# Designing a Minibinder for a Bacterial Amino Acid-Binding Protein, Swap by Swap

The target is an amino acid-binding protein from Bacteria, and the chain shown may be one domain of it. The binder is a minibinder of 65 residues. Every structure and binding outcome here is a computer estimate based on predicted interfaces; none has been measured.

Target sequence: MKVEQLSITLPDKTDSLVRITTLLAGSCINIKALSLADSEPFGHLRVVVNDTAKAIQILAEHRFEVETSEILVLEVPDRPGGVASVLQILNDVGLSVRYLYAFAQKTGKSGLIIFRIDALDSATKTLTEAGVRVLSSEEVFAL

Starting design: GLEIRLDVYLEDGRYYAVVTAYDGFRVLERIPVLDAPKSDPIDYEKLSEDLYEAREEFYEKFANN

Folding the sequences together gives this model.
């Protein structure tokens, strides 16, 4: 089962971040991961939540522009080589990410990489064959 | 608590990489570390070093607050 991410357009990057996170929390929607992305003409807030359909509905009622994407979640060592090794593996087979974001898990022993890539099935196969741990949707929801 | 996130993205034919420090959901600071055309070869080792160096700077800057 594939993991969904929301991408929310930010007309006012700072104030919108607080408004969106407050709105989702007030609707009992847990944010599992987030990233701010700068882009023209507006920034985007990328979130993984525990209830995508409910989040979309609530955000639309408050007139936010929301898109969904399928993404991969990887567990890697939390050290300088973790992100680099994933990018190198993908580059070696000609795959380019649309974007990724990475952060340390709460325990601090490993990091997570969340990324979007057009060739998602090929990327999953390549990474799994290289020994990279790809998290299931159930594992992501347990974060 | 303090969280540091690393972002790499491709937009309009250019790679961008940014490190962001958060307190909960509140952005404290962002540092861009890469802004280069996709057509340029990327030194992934250097990118990783720059991302983690910026993260370490944020830990040093904000961990005592």
């Amino acid at each position: 089962m594939k993991v969904e991410q929301l991408s929310i357009t930010l007309p006012d990057k700072t104030d919108s971040l607080v408004r969106i996170t407050t709105l989702l929390a007030g609707s009992c929607i847990n944010i599992k991961a987030l990233s701010l992305a700068d882009s023209e003409p507006f920034g985007h807030l990328r979130v993984v939540v525990n209830d995508t359909a409910k989040a979309i509905q609530i955000l639309a009622e408050h007139r936010f522009e929301v898109e969904t994407s399928e993404i991969l979640v990887l567990e890697v060592p939390d050290r300088p080589g973790g992100v680099a090794s994933v990018l190198q593996i993908l580059n070696d087979v000609g795959l380019s990410v649309r974007y990724l974001y990475a952060f340390a898990q709460k325990t601090g022993k490993s990091g997570l990489i969340i990324f979007r890539i057009d060739a998602l099935d090929s990327a999953t196969k390549t990474l799994t064959e290289a020994g990279v741990r790809v998290l299931s949707s159930e594992e992501v929801f347990a974060l | 608590g303090l969280e540091i996130r690393l972002d790499v993205y491709l937009e309009d034919g250019r790679y961008y990489a940014v490190v962001t420090a958060y307190d909960g959901f509140r952005v404290l600071e962002r540092i861009p570390v890469l802004d280069a055309p996709k057509s340029d070869p990327i030194d992934y080792e250097k990118l990783s070093e720059d991302l983690y160096e910026a993260r370490e700077e944020f830990y040093e800057k904000f961990a005592n607050n």

How does the starting design sit? Its first strand lies along a target strand, with backbone hydrogen bonds from binder L6, V8 and L10 to target A102, L100 and R98. On the same strand, R5 reaches the backbone of target L34 and packs against target F103. The binder's helix covers a second area: Y44 rests on target L87 and N91, S48 and Y52 meet the loop around target P80, and R55 forms a salt bridge with target D78. Each design below is compared with the working design, meaning the best one so far.

## 1. R5K and Y52S

Problem: What happens when two polar contacts change together? R5, on the first strand, hydrogen-bonds to the backbone of target L34 and packs on target F103. Y52, on the helix, hydrogen-bonds to the backbone of target R79 and packs on R79 and P80.

Solution: Predicted binding is far weaker, and the working design stays as it is. The model finds no reliable pose, so there are no new contacts to read. Serine is much smaller than tyrosine and cannot cover the same surface, which may contribute, but the pair hides each swap's share.

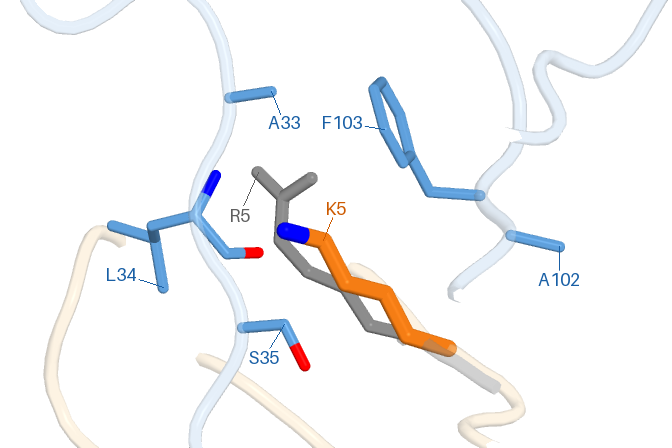
R5K laid onto the earlier design's pose, with the old side chain gray, the new one orange and target residues, including L34, S35 and F103, blue. Here and below, any dashes link polar atoms that lie close in one sampled model; some don't hold up in repeat predictions, and the text doesn't count them.

## 2. I4V and Y59F

Problem: How much do two quiet positions matter? I4, on the first strand, only grazes target A102 and F103. Y59, late in the helix, has no lasting contact with the target.

Solution: The design is far inferior by the score, and both swaps are dropped. No dependable pose emerges. Both changes are small and conservative, and the old contacts do not explain so large a predicted loss.

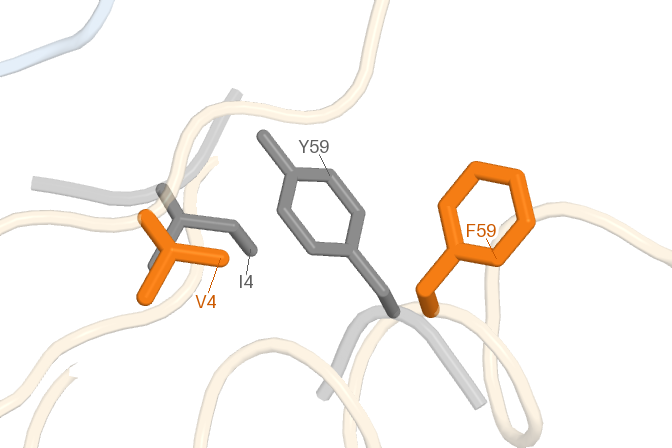
I4V and Y59F laid onto the earlier design's pose, with no target residue close enough to be drawn.

## 3. R5I and Y52K

Problem: Can position 5 be greasy while position 52 is charged? R5 still bonds to the backbone of target L34 and packs on F103; Y52 still bonds to the backbone of R79 and packs on R79 and P80.

Solution: A large predicted loss follows, and the working design is unchanged. Again the model commits to no pose. Isoleucine cannot make the side-chain hydrogen bond that arginine made, and lysine brings positive charge near target R79. Either could hurt, and the pair cannot say which.

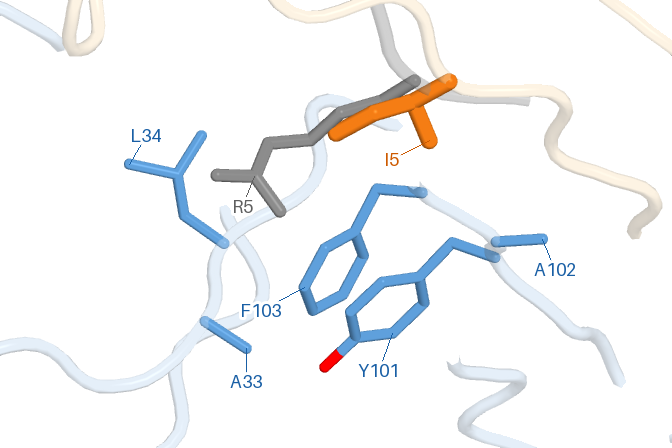
R5I laid onto the earlier design's pose, near target L34, Y101 and F103.

## 4. Y9F and L10A

Problem: What does the far end of the first strand contribute? Y9 hydrogen-bonds to the backbone of target D38 and packs on target Y99. L10 pairs with target R98 through its backbone.

Solution: The modelled interaction gets much weaker, so neither swap is kept. The pose is not trustworthy enough to give contacts. Phenylalanine keeps the ring but lacks the hydroxyl needed for the bond to D38, a possible cause that the accompanying L10A leaves unproven.

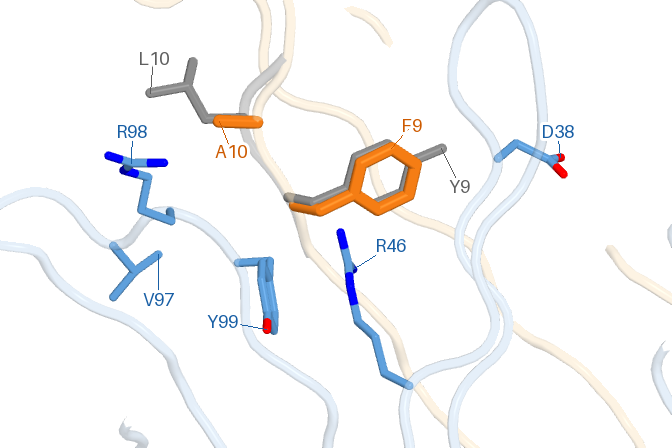
Y9F and L10A laid onto the earlier design's pose, near target D38, R98 and Y99.

## 5. R30M and R55Q

Problem: What if two arginines lose their charge? R30, on the third strand, hydrogen-bonds to the backbone of target L36. R55, on the helix, forms a salt bridge with target D78.

Solution: This pair is expected to reduce affinity severely, and the working design stands. The model offers no firm pose. Neither methionine nor glutamine carries a charge, so the salt bridge to D78 cannot form; that probably matters, though R30M may share the blame.

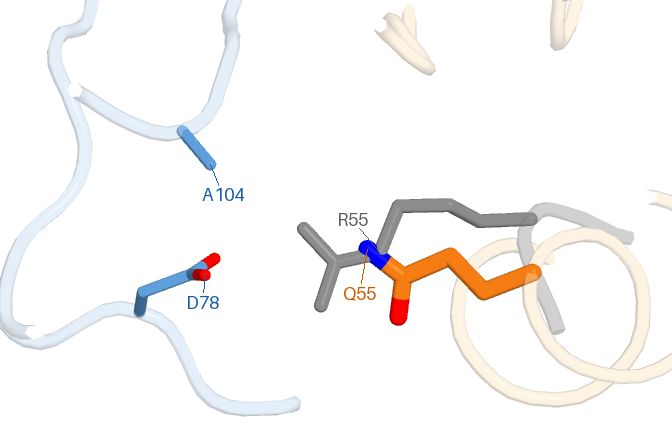
R55Q laid onto the earlier design's pose, near target D78 and A104.

## 6. Y59F

Problem: What does Y59F do by itself? The working design is still the starting one, where Y59 has no steady partner on the target.

Solution: By the score it is far inferior, and Y59 remains. The complex is not placed with any confidence. Only a hydroxyl has gone, from a residue that was not touching the target, so the contacts give no explanation.

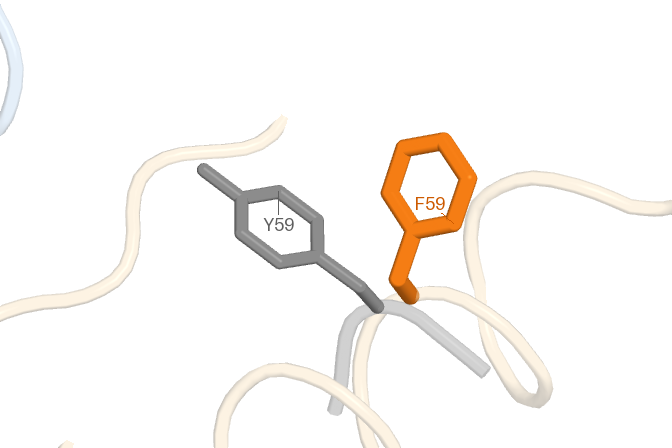
Y59F laid onto the earlier design's pose, with no target residue close enough to be drawn.

## 7. R5K and S48D

Problem: How does lysine at position 5 fare beside an acid at position 48? R5 bonds to the backbone of target L34 and packs on F103. S48, on the helix, bonds to the backbone of target P80 and packs on A84.

Solution: A large predicted gain makes this the new working design, carrying K5 and D48. The binder shifts on the target. K5 now hydrogen-bonds to target S35 and packs on Y101, while D48 bonds to the backbone of G81 and packs there. Elsewhere, Y15 gains a hydrogen bond to N91. Both new side chains can hydrogen-bond, which suits these polar contacts, but the gain belongs to the pair.

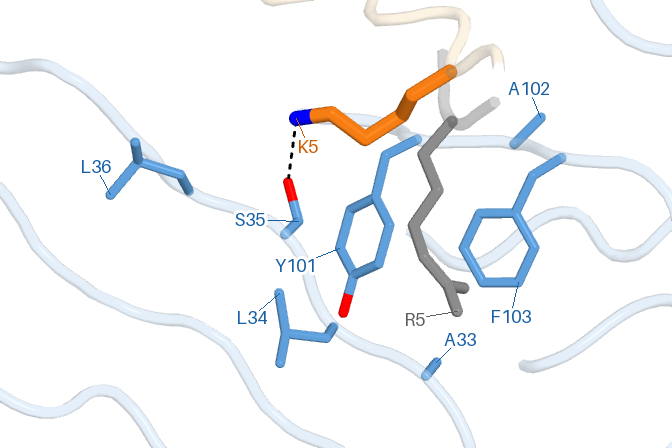
R5K in the new design, near target L34, S35, Y101 and F103.

## 8. R55W

Problem: Can a large aromatic ring stand in for R55? In the working design R55 keeps its salt bridge with target D78 and also packs on target P80.

Solution: Predicted binding is much weaker, and R55 stays. W55 turns to target A104, Q105 and K106, and Y15 loses its bond to N91. Tryptophan adds surface but no charge, so the likely cost is the lost salt bridge.

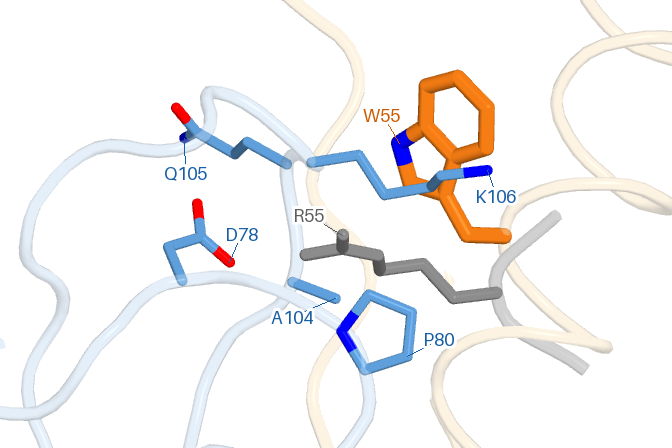
R55W near target D78, P80, A104, Q105 and K106.

## 9. Y15S

Problem: Does the second strand need its tyrosine? Y15 packs on target L87 and hydrogen-bonds to target N91.

Solution: The score barely moves, and the working design keeps Y15. S15 has no lasting contact, and K5 loses its hold on S35 and Y101. The pose shifts, however, and D7 gains a bond to S35 while L6 packs on A102. These new contacts may offset the lost ones.

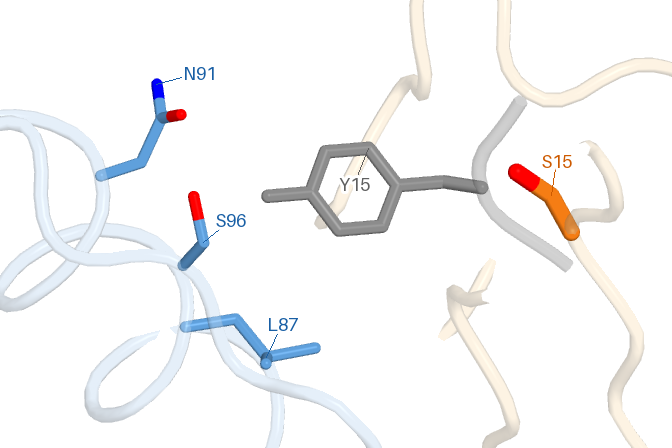
Y15S near target L87, N91 and S96.

## 10. L6K and F25M

Problem: What if one greasy contact becomes charged and another loses its ring? L6 packs on target P80 and V83 and pairs with A102 through its backbone. F25, in a loop, packs on target L17, T21 and L34.

Solution: The modelled interaction is far weaker, and both swaps are set aside. The pose is too uncertain to read. A charged lysine fits poorly against apolar P80 and V83, a plausible cause, though F25M was changed at the same time.

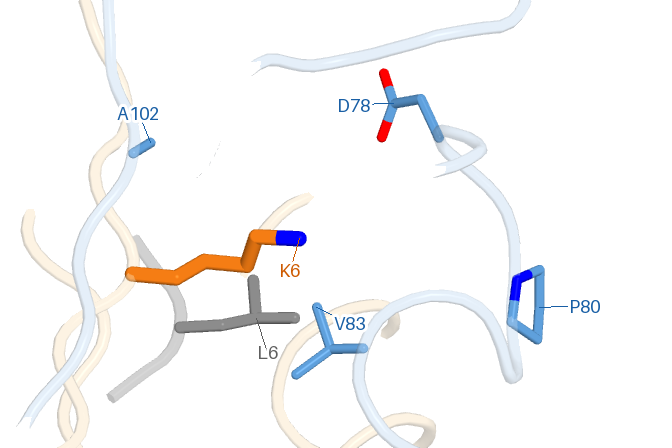
L6K near target D78, P80, V83 and A102.

## 11. K38M

Problem: What does a single loop lysine provide? K38 hydrogen-bonds to target S96.

Solution: A large predicted loss results, and K38 is retained. M38 only just reaches S96. K5 and Y15 also lose hydrogen bonds, to S35 and N91, although D7 and Y22 pick up new ones. Methionine has a similar reach but cannot replace lysine's hydrogen bond, which likely accounts for part of the loss.

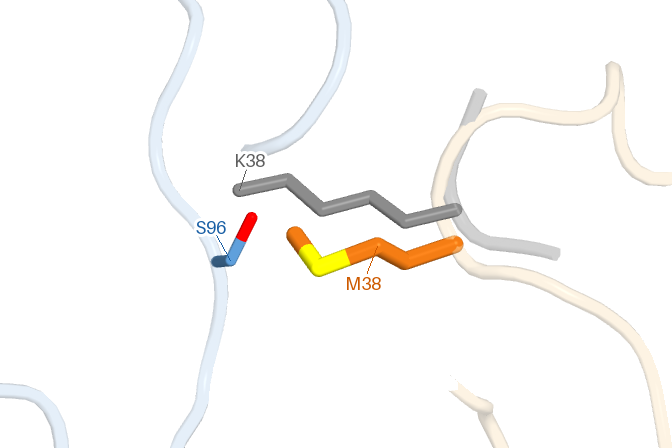
K38M near target S96.

## 12. Y44F

Problem: How much is one hydroxyl worth on the helix? Y44 packs on target L87 and Q88 and hydrogen-bonds to N91.

Solution: Predicted binding is weaker, plainly but not drastically, so Y44 is kept. F44 still packs on L87, Q88 and N91 without the hydrogen bond. The ring stays in place, so the missing hydroxyl is the simplest explanation, though contacts at K5 and Y15 change too.

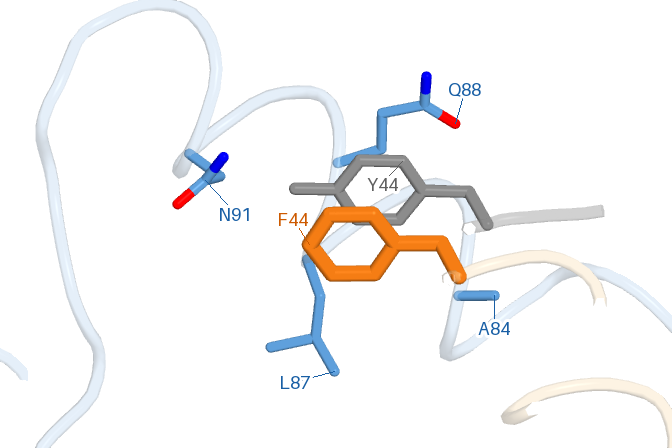
Y44F near target A84, L87, Q88 and N91.

## 13. Y59F

Problem: What does Y59F do on a working design that carries K5 and D48? Y59 still has no steady contact with the target.

Solution: It is superior by the score, a clear predicted gain, and F59 is carried forward. The new ring packs on target A104, Q105 and K106, and R55 gains a hydrogen bond to the backbone of Q105. Without its polar hydroxyl, the ring may settle more easily against this surface. The same swap failed on the starting design, so its value depends on the surrounding pose.

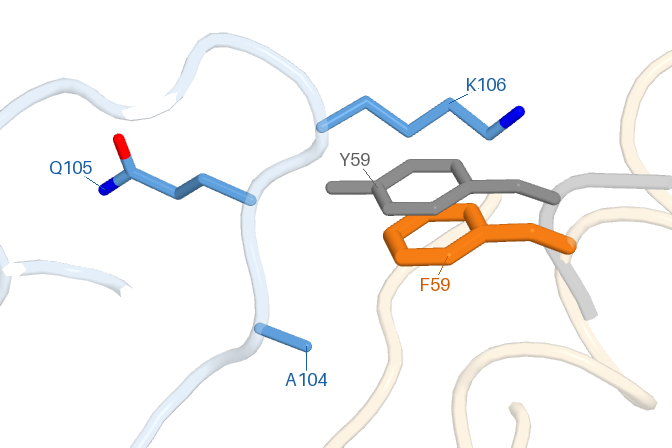
Y59F near target A104, Q105 and K106.

## 14. F59M

Problem: Will a flexible greasy chain do the work of a ring? F59 packs on target A104, Q105 and K106.

Solution: The swap is expected to reduce affinity greatly, and F59 stays. M59 finds no stable partner, and I4 loses both its backbone bond to A104 and its packing there. Methionine is apolar but not aromatic, which suggests that the flat ring matters.

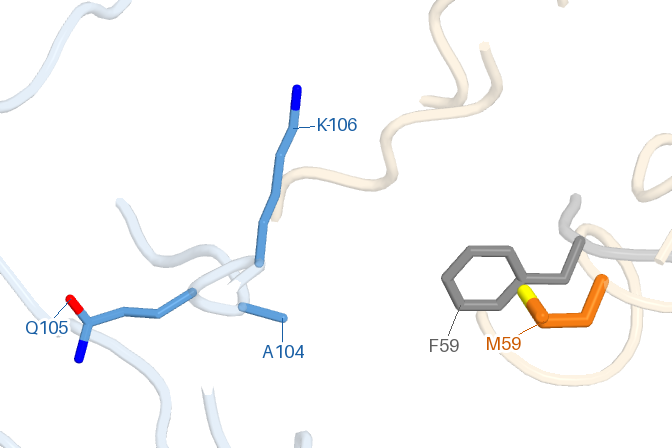
F59M near target A104, Q105 and K106.

## 15. Y9D and R55N

Problem: What if an aromatic residue turns acidic while an arginine becomes short and neutral? Y9 packs on target Y99. R55 has its salt bridge with D78, packs on A104 and bonds to the backbone of Q105.

Solution: The predicted loss is large, and neither swap is adopted. The model cannot place the complex convincingly. Asparagine has no charge to pair with D78, a likely factor, but Y9D also removes a ring and the two effects cannot be separated.

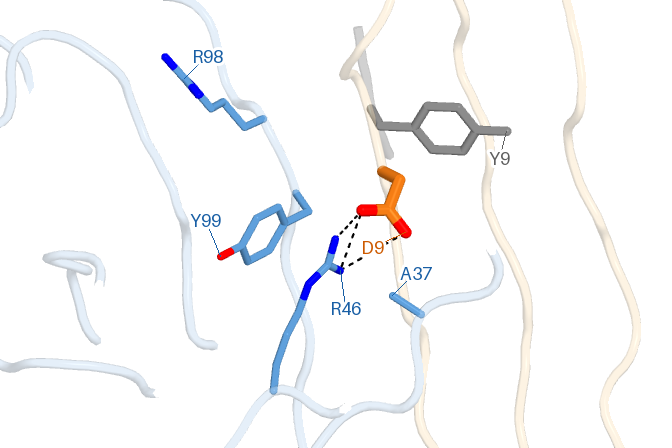
Y9D near target A37, R46, R98 and Y99.

## 16. L6F

Problem: Is there room for a larger greasy residue at position 6? L6 pairs with target A102 through its backbone.

Solution: Predicted binding is essentially level, and the working design keeps L6. F6 retains the backbone bond and packs on V83, A102 and A104, but F59 loses its contact with A104. One apolar contact seems to be traded for another.

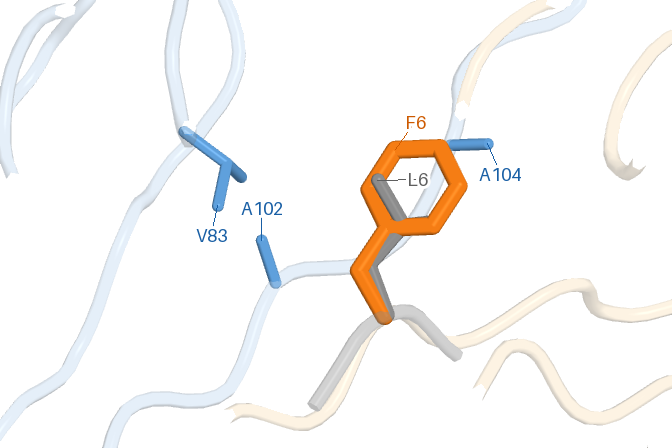
L6F near target V83, A102 and A104.

## 17. K5L and D48L

Problem: Can leucine replace both charged residues? K5 bonds to target S35 and to the backbone of L36, and packs on Y101 and F103. D48 packs on P80 and G81 and bonds to the backbone of G81.

Solution: The modelled interaction becomes far weaker, and K5 and D48 remain. No credible pose is returned. Leucine's side chain cannot form hydrogen bonds, so those contacts must go, though the share of each position is unknown.

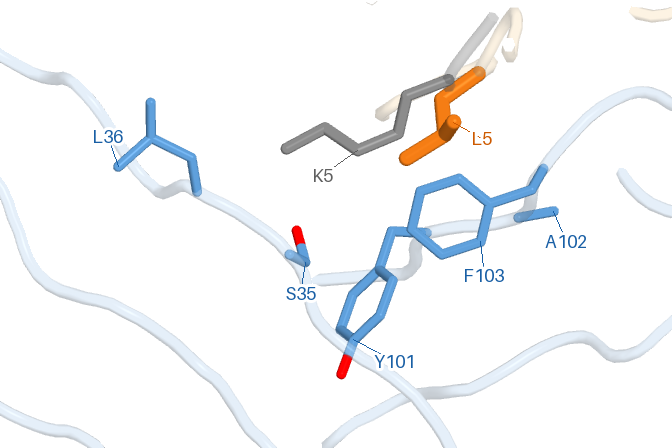
K5L laid onto the earlier design's pose, near target S35, L36, Y101 and F103.

## 18. F59K

Problem: How does a charged chain behave at position 59? F59 packs on target A104, Q105 and K106.

Solution: By the score this is far inferior, and F59 is kept. K59 makes no lasting contact, while I4 and R55 both lose their packing on A104. Lysine lacks the ring and adds positive charge near K106, an unfavorable combination.

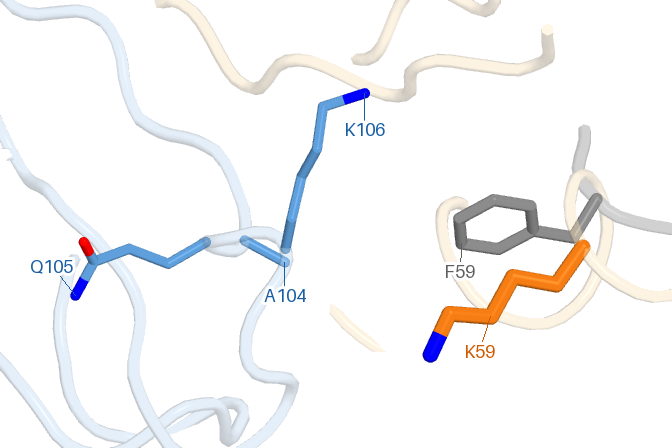
F59K near target A104, Q105 and K106.

## 19. E3D and Y15F

Problem: What do a shorter acid and a lost hydroxyl do together? E3, at the start of the first strand, packs on target F103. Y15 hydrogen-bonds to target N91 and S96.

Solution: A large predicted loss leaves the working design in place. The pose cannot be relied on. Phenylalanine cannot make Y15's hydrogen bonds, but Y15S cost little earlier, so that loss alone is a weak explanation; E3D may contribute.

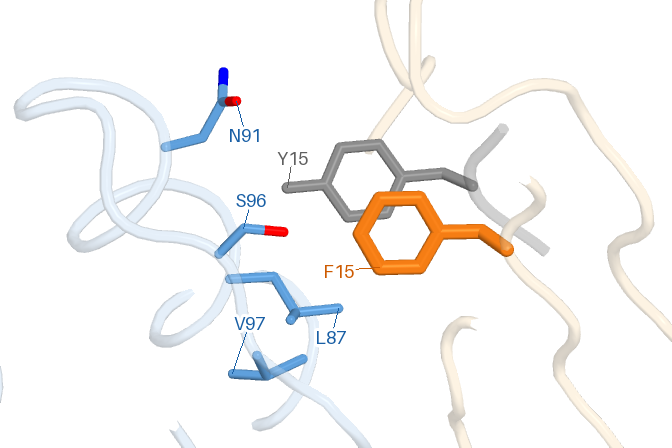
Y15F near target L87, N91, S96 and V97.

## The design that leads

The overall best is the working design from Y59F in its second solo test. It carries R5K, S48D and Y59F, and its predicted binding is far stronger than that of the starting design.

Final design: GLEIKLDVYLEDGRYYAVVTAYDGFRVLERIPVLDAPKSDPIDYEKLDEDLYEAREEFFEKFANN

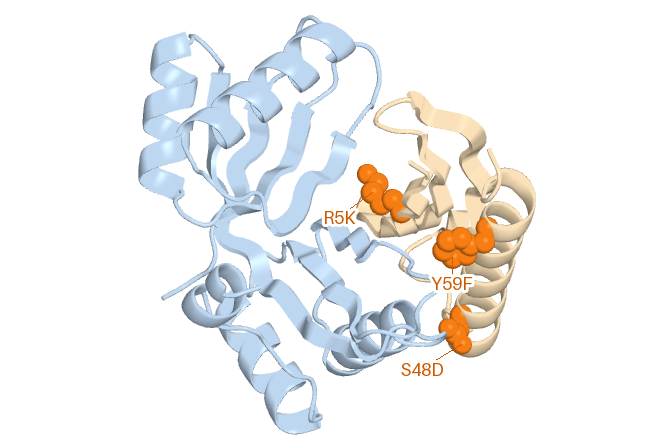
The whole final complex, with the target pale blue, the binder pale orange and the side chains that differ from the start shown as orange spheres.

## What this target wants from a binder

Which positions carry the modelled interface? The first strand pairs with target A104, A102, L100 and R98 through the backbones of I4, L6, V8 and L10. The predictions favor an apolar residue at position 6, where leucine and phenylalanine score alike. Position 5 appears to suit a long, positively charged chain that can hydrogen-bond near S35, but it was only ever changed alongside another residue.

What does the helix need? Arginine at position 55 is well supported: the solo swap to tryptophan loses the salt bridge with D78 and scores far worse. Tyrosine at 44 is favored for both its ring and its hydroxyl. Phenylalanine at 59 suits the surface of A104, Q105 and K106, but only once K5 and D48 are present. Aspartate at 48 belongs to a favorable pair, so its own share is unknown. In the loop, lysine at 38 is favored for its bond to S96.

What should be avoided? The predictions disfavor removing the charge at 55, replacing K38 with methionine, or putting methionine or lysine at 59. Leucine at 5 and 48 together also scores poorly. Y15 looks more tolerant, since serine there costs little. Finally, a swap that fails in one pose can deserve another test after the pose changes, as Y59F shows.